# Mutating a minibinder against a Micrococcaceae flavin-nucleotide-binding protein

The target is a flavin-nucleotide-binding protein from Micrococcaceae.

Target sequence: MMFEHPENKPVLTLTEEQCRKLLDNTRHGRFAFADGPKIEIFPINYVRDGDLLYFRTAPGSKLAAAEHGLDVAFETDGILPEQAWSVVVRGVARMVTDTAELDHVRQLGIAPWVPTLKDFFASISIEELSGRHFIFGRQPERDEDGGFRYDPDLKTSEPPRHPDTSRLSRHDGSAN

Starting binder: MSKEEELEEILEDLREAERKLKSIYQDNKDIDDKEFLELVDDAIYAVIGASNKVMRLIRALNS

All structures and binding effects here are computed predictions, not lab measurements.

## Round 1: Q26T

Binder Q26, on helix 1, lies against target M2 and hydrogen-bonds to target E4. The Q26T variant is predicted to bind about as well, so the starting binder remains the working design.

The shorter threonine only grazes M2, and the salt bridge from binder R19 to target E82 also disappears. The lost contacts probably contribute little.

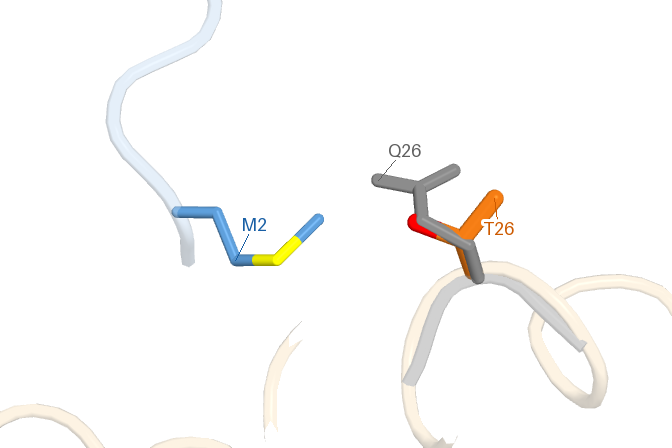
Q26T beside target M2, with the old binder overlaid on the new pose (old side chain gray, new one orange, target residues blue). Here and below, any dashes link polar atoms that lie close in one sampled model; only those that persist from model to model count as bonds in the text.

## Round 2: I48L

Binder I48, on helix 2, rests against target F3. With I48L, modelled binding rises, and the mutation is kept.

Leucine holds on to F3 and also reaches target W85, while binder N52 gains a hydrogen bond to the backbone of target D77. Leucine branches farther from the backbone than isoleucine, which likely fits these two aromatic rings better.

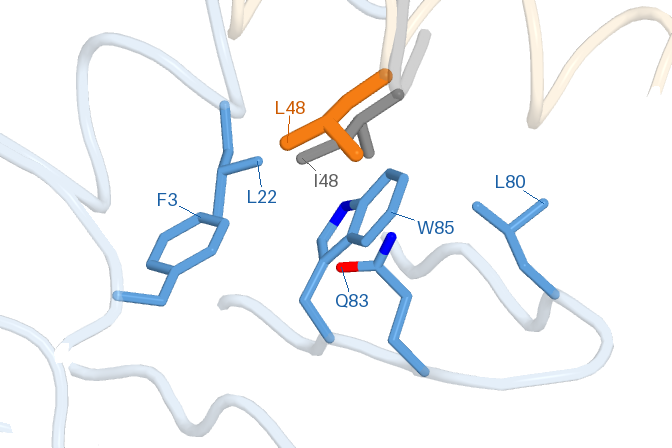
I48L among target F3, L22, L80, Q83 and W85.

## Round 3: E8K

Binder E8, on helix 1, makes no lasting contact with the target. With E8K, the predicted association seems to hold, and E8 stays.

Lysine finds no partner either, so the charge reversal is probably too remote to matter.

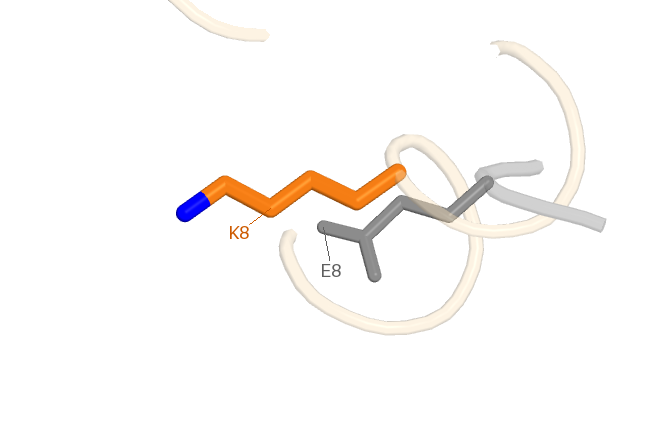
E8K, with no target residue close enough to draw.

## Round 4: K53D

Binder K53, on helix 2, just brushes target N25. According to the prediction, K53D binds better than the working design, so it is carried forward.

Aspartate has no persistent target contact, so direct contacts don't explain the gain. A longer-range effect of the reversed charge is one possibility.

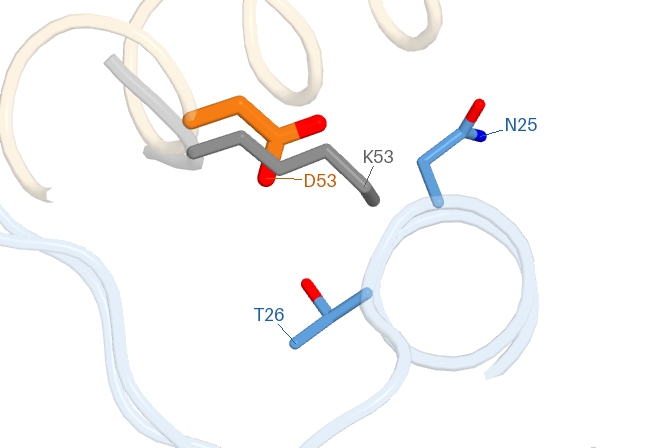
K53D near target N25 and T26.

## Round 5: E6Q

Binder E6 sits on helix 1, away from the interface. The E6Q variant is expected to bind about equally well and is not adopted.

Glutamine is also out of reach of the target, which likely explains why removing the charge does so little.

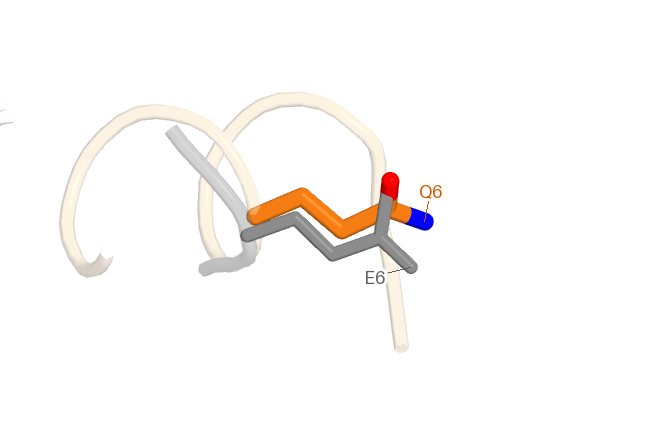
E6Q, with no target residue within drawing range.

## Round 6: A46V

Binder A46, on helix 2, makes glancing contact with target N25. With A46V, binding holds steady in the model, and alanine stays.

Valine still only skims N25, though binder D41 picks up a hydrogen bond to the backbone of target M2. The extra hydrophobic bulk apparently finds little to bury against.

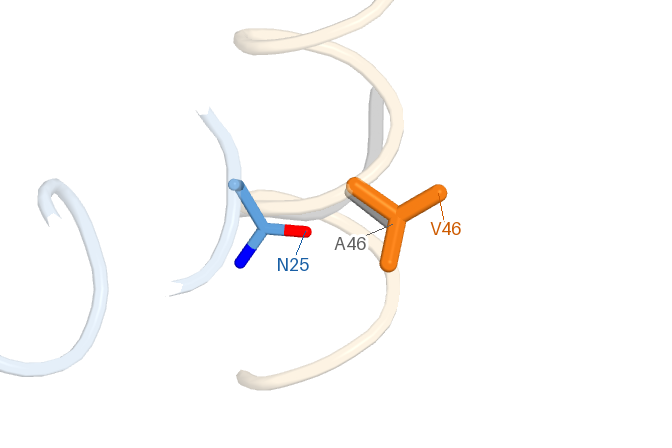
A46V next to target N25.

## Round 7: Q26F/I31T/L57K

In the working design, binder Q26 now only grazes target E4, while I31 in the loop and L57 on helix 2 have no regular target partners. With Q26F/I31T/L57K, the computed association seems to improve, and all three are kept.

F26 lies against target M2 and E4, while T31 and K57 stay off the interface. Binder K29 gains a salt bridge to E4, and binder D41 a hydrogen bond to the M2 backbone. An aromatic ring covering the target's N-terminal segment is a plausible cause, but no variant separates the three mutations.

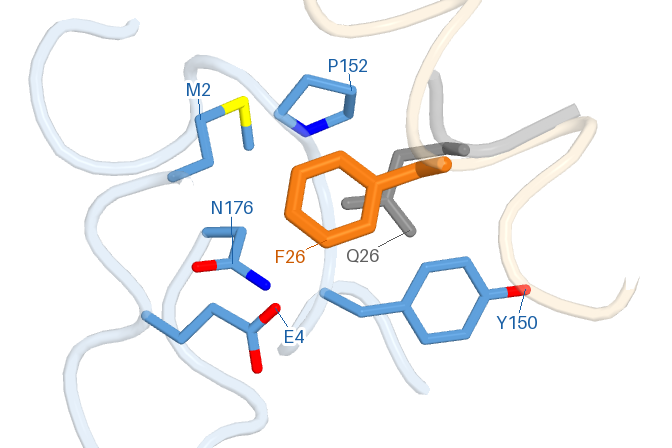
Q26F with target residues including M2 and E4, the old binder overlaid on the new pose.

## Round 8: L37I

Binder L37, on helix 2, does not consistently touch the target. The prediction has L37I binding better than the working design, and it is adopted.

Isoleucine doesn't engage the target either, but the binder repositions and its Y25 gains a hydrogen bond to the backbone of target M2. The benefit is probably indirect, perhaps through altered packing within the binder.

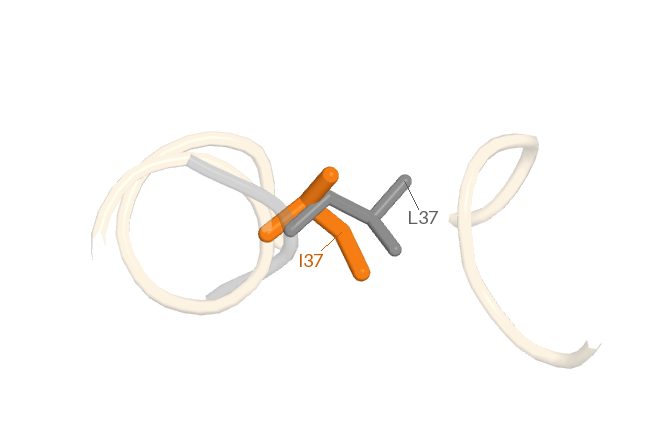
L37I, with no target residue near enough to show.

## Round 9: Y45F

Binder Y45, on helix 2, hydrogen-bonds to the backbone of target M1 and nestles against target M2, F3, K21 and L22. The Y45F variant is predicted to bind worse, so tyrosine stays.

The binder moves, and phenylalanine keeps F3, K21 and L22 and adds target Q18, but loses M1 and M2. Since only the hydroxyl is removed, that group likely helps pin the target's N-terminus.

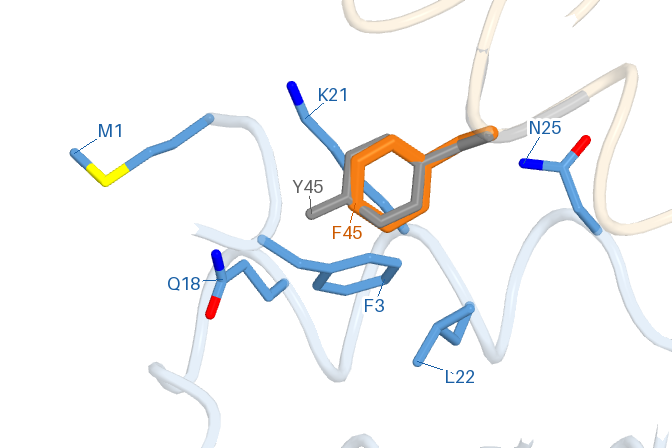
Y45F with target M1, F3, Q18, K21 and L22, the old binder overlaid on the new pose.

## Round 10: R15A

Binder R15, on helix 1, forms a salt bridge with target E82. With R15A, modelled binding holds steady, and the working design is unchanged.

Alanine loses the bridge and the binder settles differently. The ion pair may be worth little, as is common when water competes for both charges.

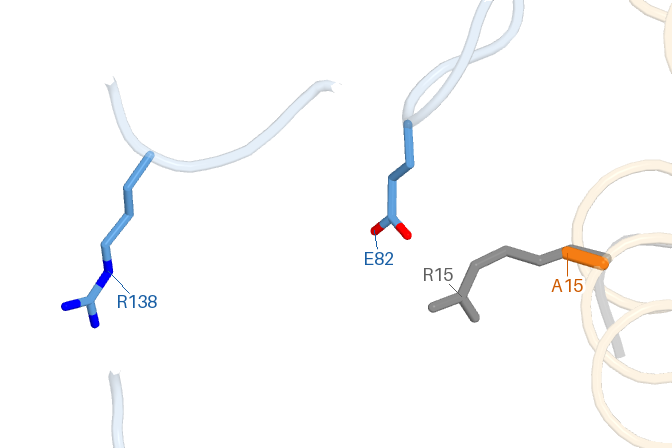
R15A near target E82 and R138.

## Round 11: L11Y

Binder L11, on helix 1, leans on target P81. With L11Y, the predicted association seems to deteriorate, and leucine is retained.

Tyrosine touches both target L80 and P81, and binder M55 reaches P81 too. However, the binder is displaced and its E18 loses a hydrogen bond to target Q83. The larger ring probably forces a poorer overall fit despite the added contacts.

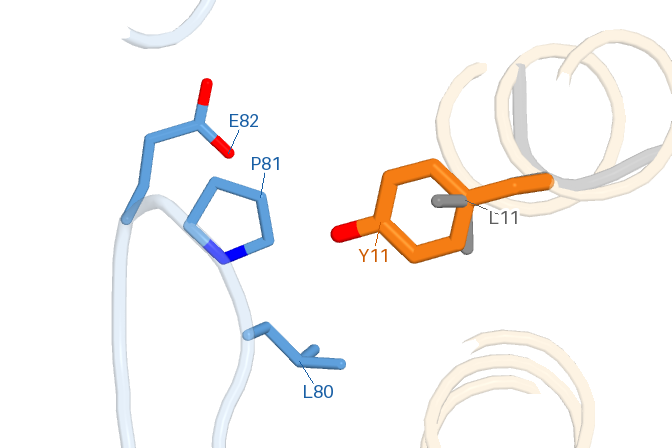
L11Y with target L80, P81 and E82, the old binder overlaid on the new pose.

## Round 12: N52Y

Binder N52, on helix 2, hydrogen-bonds to the backbone of target D77 and contacts target W85. According to the prediction, N52Y binds worse than the working design and is dropped.

Tyrosine keeps both interactions and also presses against target D77 and G78, with the binder in a new position. The contacts don't explain the loss, though the ring may be awkward to accommodate.

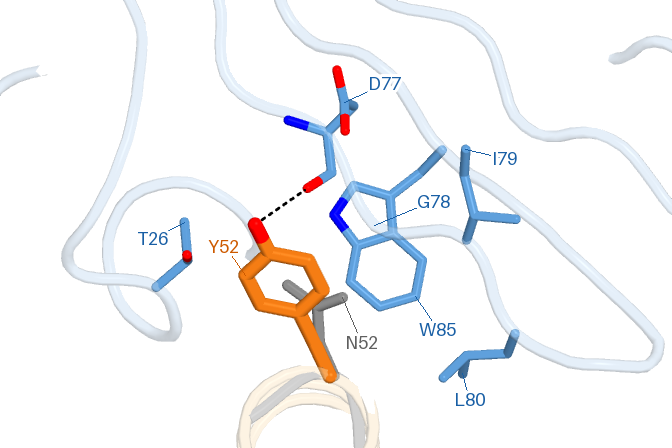
N52Y among target residues including D77, G78 and W85.

## Round 13: E6Q

E6Q comes up again, now on the updated working design, where binder E6 still has no target partner. The variant is predicted to bind about as well, and E6 stays.

The binder's placement changes, but glutamine remains clear of the target, again suggesting that this charge matters little.

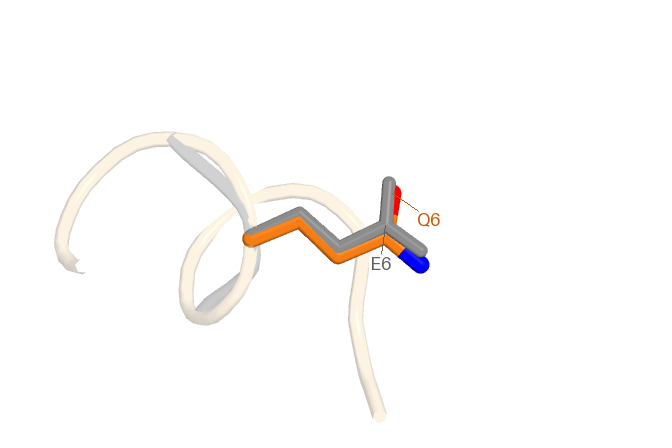
E6Q, with the old binder overlaid on the new pose and no target residue close enough to draw.

## Round 14: L48N

Binder L48 sits against target F3 and W85. With L48N, modelled binding drops sharply, so leucine stays.

The variant cannot be placed reliably on the target, leaving no new contacts to interpret. Asparagine is close to leucine in size, so the likely problem is burying a polar amide against hydrophobic rings.

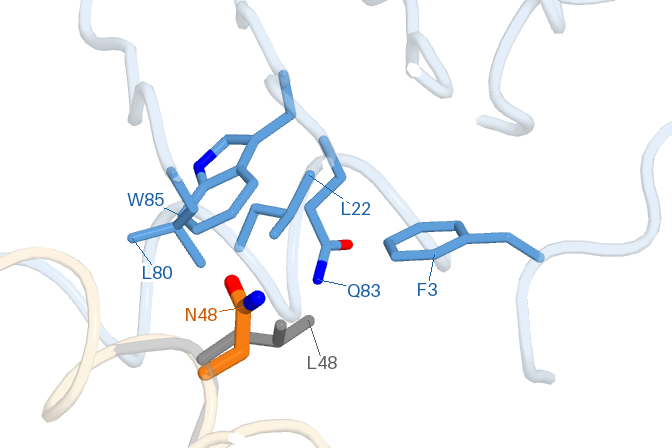
L48N laid onto the earlier design's pose, with target F3, L22, L80, Q83 and W85.

## Round 15: R15A/Y45F/N52T

Binder R15 pairs with target E82, binder Y45 bonds to the target's M1 backbone amid M2, F3, K21 and L22, and binder N52 engages target D77 and W85. With R15A/Y45F/N52T, the computed association seems to weaken, and none is kept.

In the rearranged complex, A15 loses the salt bridge and F45 again gives up M1 and M2. T52 loses the D77 bond but hydrogen-bonds to W85 and touches target G78, while binder R56 gains hydrogen bonds to target T76 and the D77 backbone. Given rounds 9 and 10, Y45F could account for the decline. The effect of N52T alone is unknown.

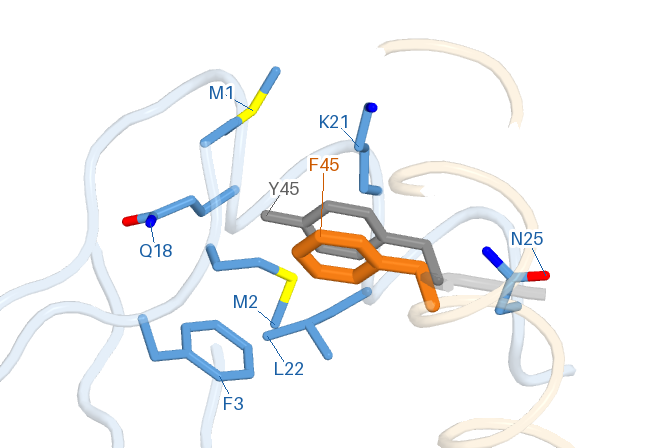
Y45F among target M1, M2, F3, Q18, K21 and L22.

## Round 16: Y25K

Binder Y25, on helix 1, lies along target M2 and hydrogen-bonds to its backbone. The prediction has Y25K binding far worse than the working design, and it is discarded.

Lysine only skims target M1 and M2. The binder shifts, its F26 leaves target M2 and E4, and its K29 loses the bridge to E4, although its N52 gains a contact with target G78. Tyrosine probably holds the target's N-terminal segment where neighboring binder residues can reach it.

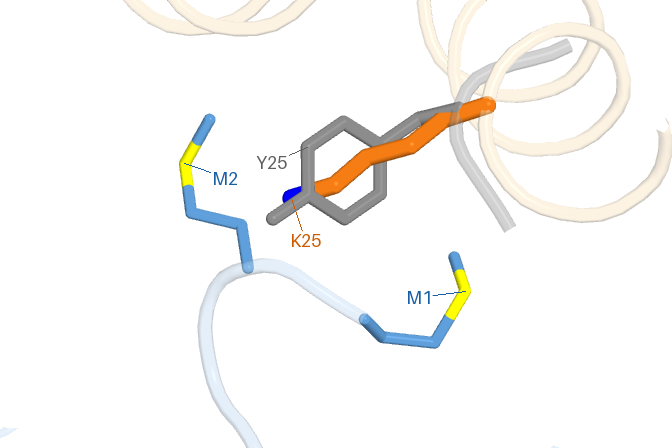
Y25K with target M1 and M2, the old binder overlaid on the new pose.

## Round 17: K29R

Binder K29, in the loop, forms a salt bridge with target E4. The K29R variant is expected to bind about as well, and lysine stays.

Arginine preserves the bridge even as the binder moves, so either positive side chain appears to serve.

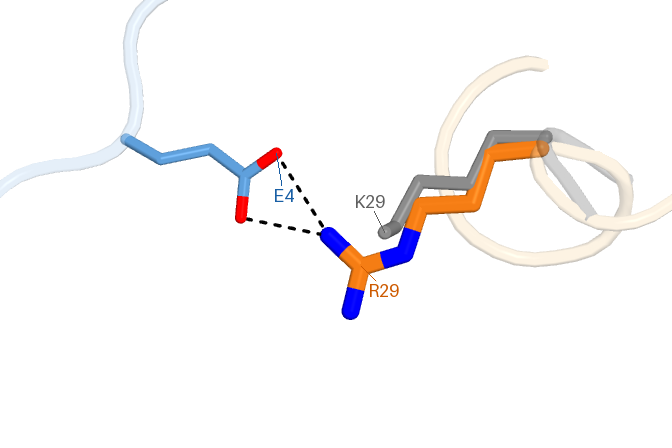
K29R with target E4, the old binder overlaid on the new pose.

## Round 18: L11I/Y45R/R56Q

Binder L11 contacts target P81, and binder Y45 spans target M1, M2, F3, K21 and L22. Binder R56, on helix 2, lies against target H28 and hydrogen-bonds to it. With L11I/Y45R/R56Q, modelled binding falls steeply, and the set is rejected.

No dependable binding geometry emerges. Y45R is a reasonable suspect, since it replaces an aromatic ring with a positive charge beside target K21, but none of these mutations is tested alone.

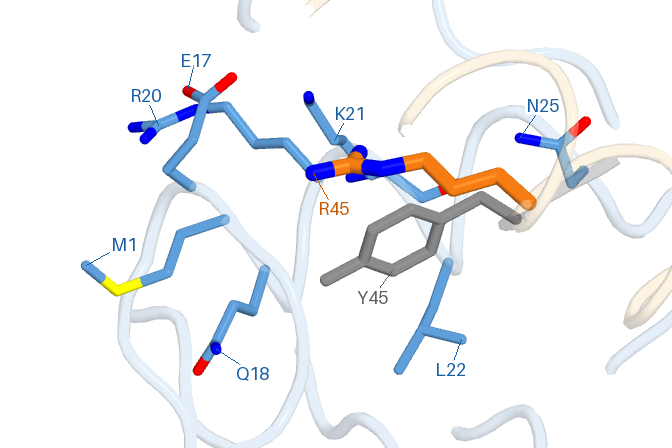
Y45R laid onto the earlier design's pose, with target residues including M1, Q18, K21 and L22.

## Round 19: R59K

Binder R59, near the end of helix 2, hydrogen-bonds to the backbone of target I79. With R59K, the predicted association seems to hold, and arginine stays.

The binder repositions and lysine makes no lasting contact, suggesting that this hydrogen bond is dispensable.

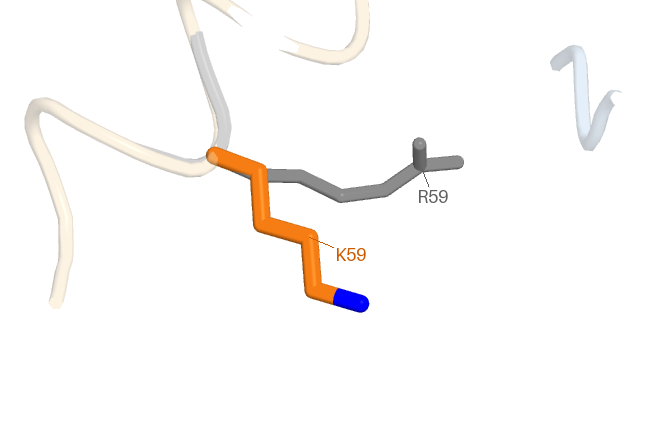
R59K, with the old binder overlaid on the new pose and no target residue near enough to show.

## The final design and what this target wants

The best design is the one from round 8, carrying Q26F/I31T/L37I/I48L/K53D/L57K. It is predicted to bind far better than the start, with a confidently modelled interface.

Final binder: MSKEEELEEILEDLREAERKLKSIYFDNKDTDDKEFIELVDDAIYAVLGASNDVMRKIRALNS

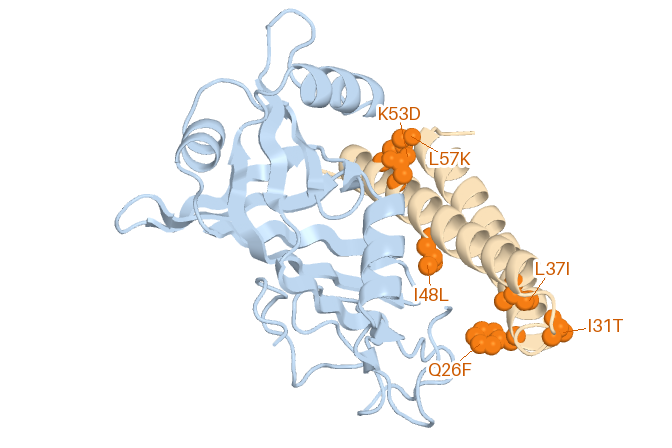
The whole final complex, with the target pale blue, the binder pale orange and side chains that differ from the start as orange spheres.

The predictions favor a binder that grips the target's N-terminal segment and covers its F3 and W85. Binder position 48 wants a hydrophobic side chain, with leucine ahead of isoleucine. Binder positions 25 and 45 favor tyrosine, which offers both a ring for packing and a hydroxyl for bonding to the target backbone. Binder F26 extends that grip, though its benefit is seen only in combination.

Around this core, the modelled interface pairs acidic binder residues E38, D41 and D42 with target K21, none of them tested by mutation. Either lysine or arginine at binder position 29 suits target E4, while the contacts of binder R15 and R59 look optional. Binder I37 and D53 are favored without direct contacts, so positions off the interface deserve attention too.

The predictions argue against asparagine at binder position 48, lysine at 25, removing the hydroxyl at 45, and bulky tyrosines at 11 or 52, where extra contacts come with weaker predicted binding.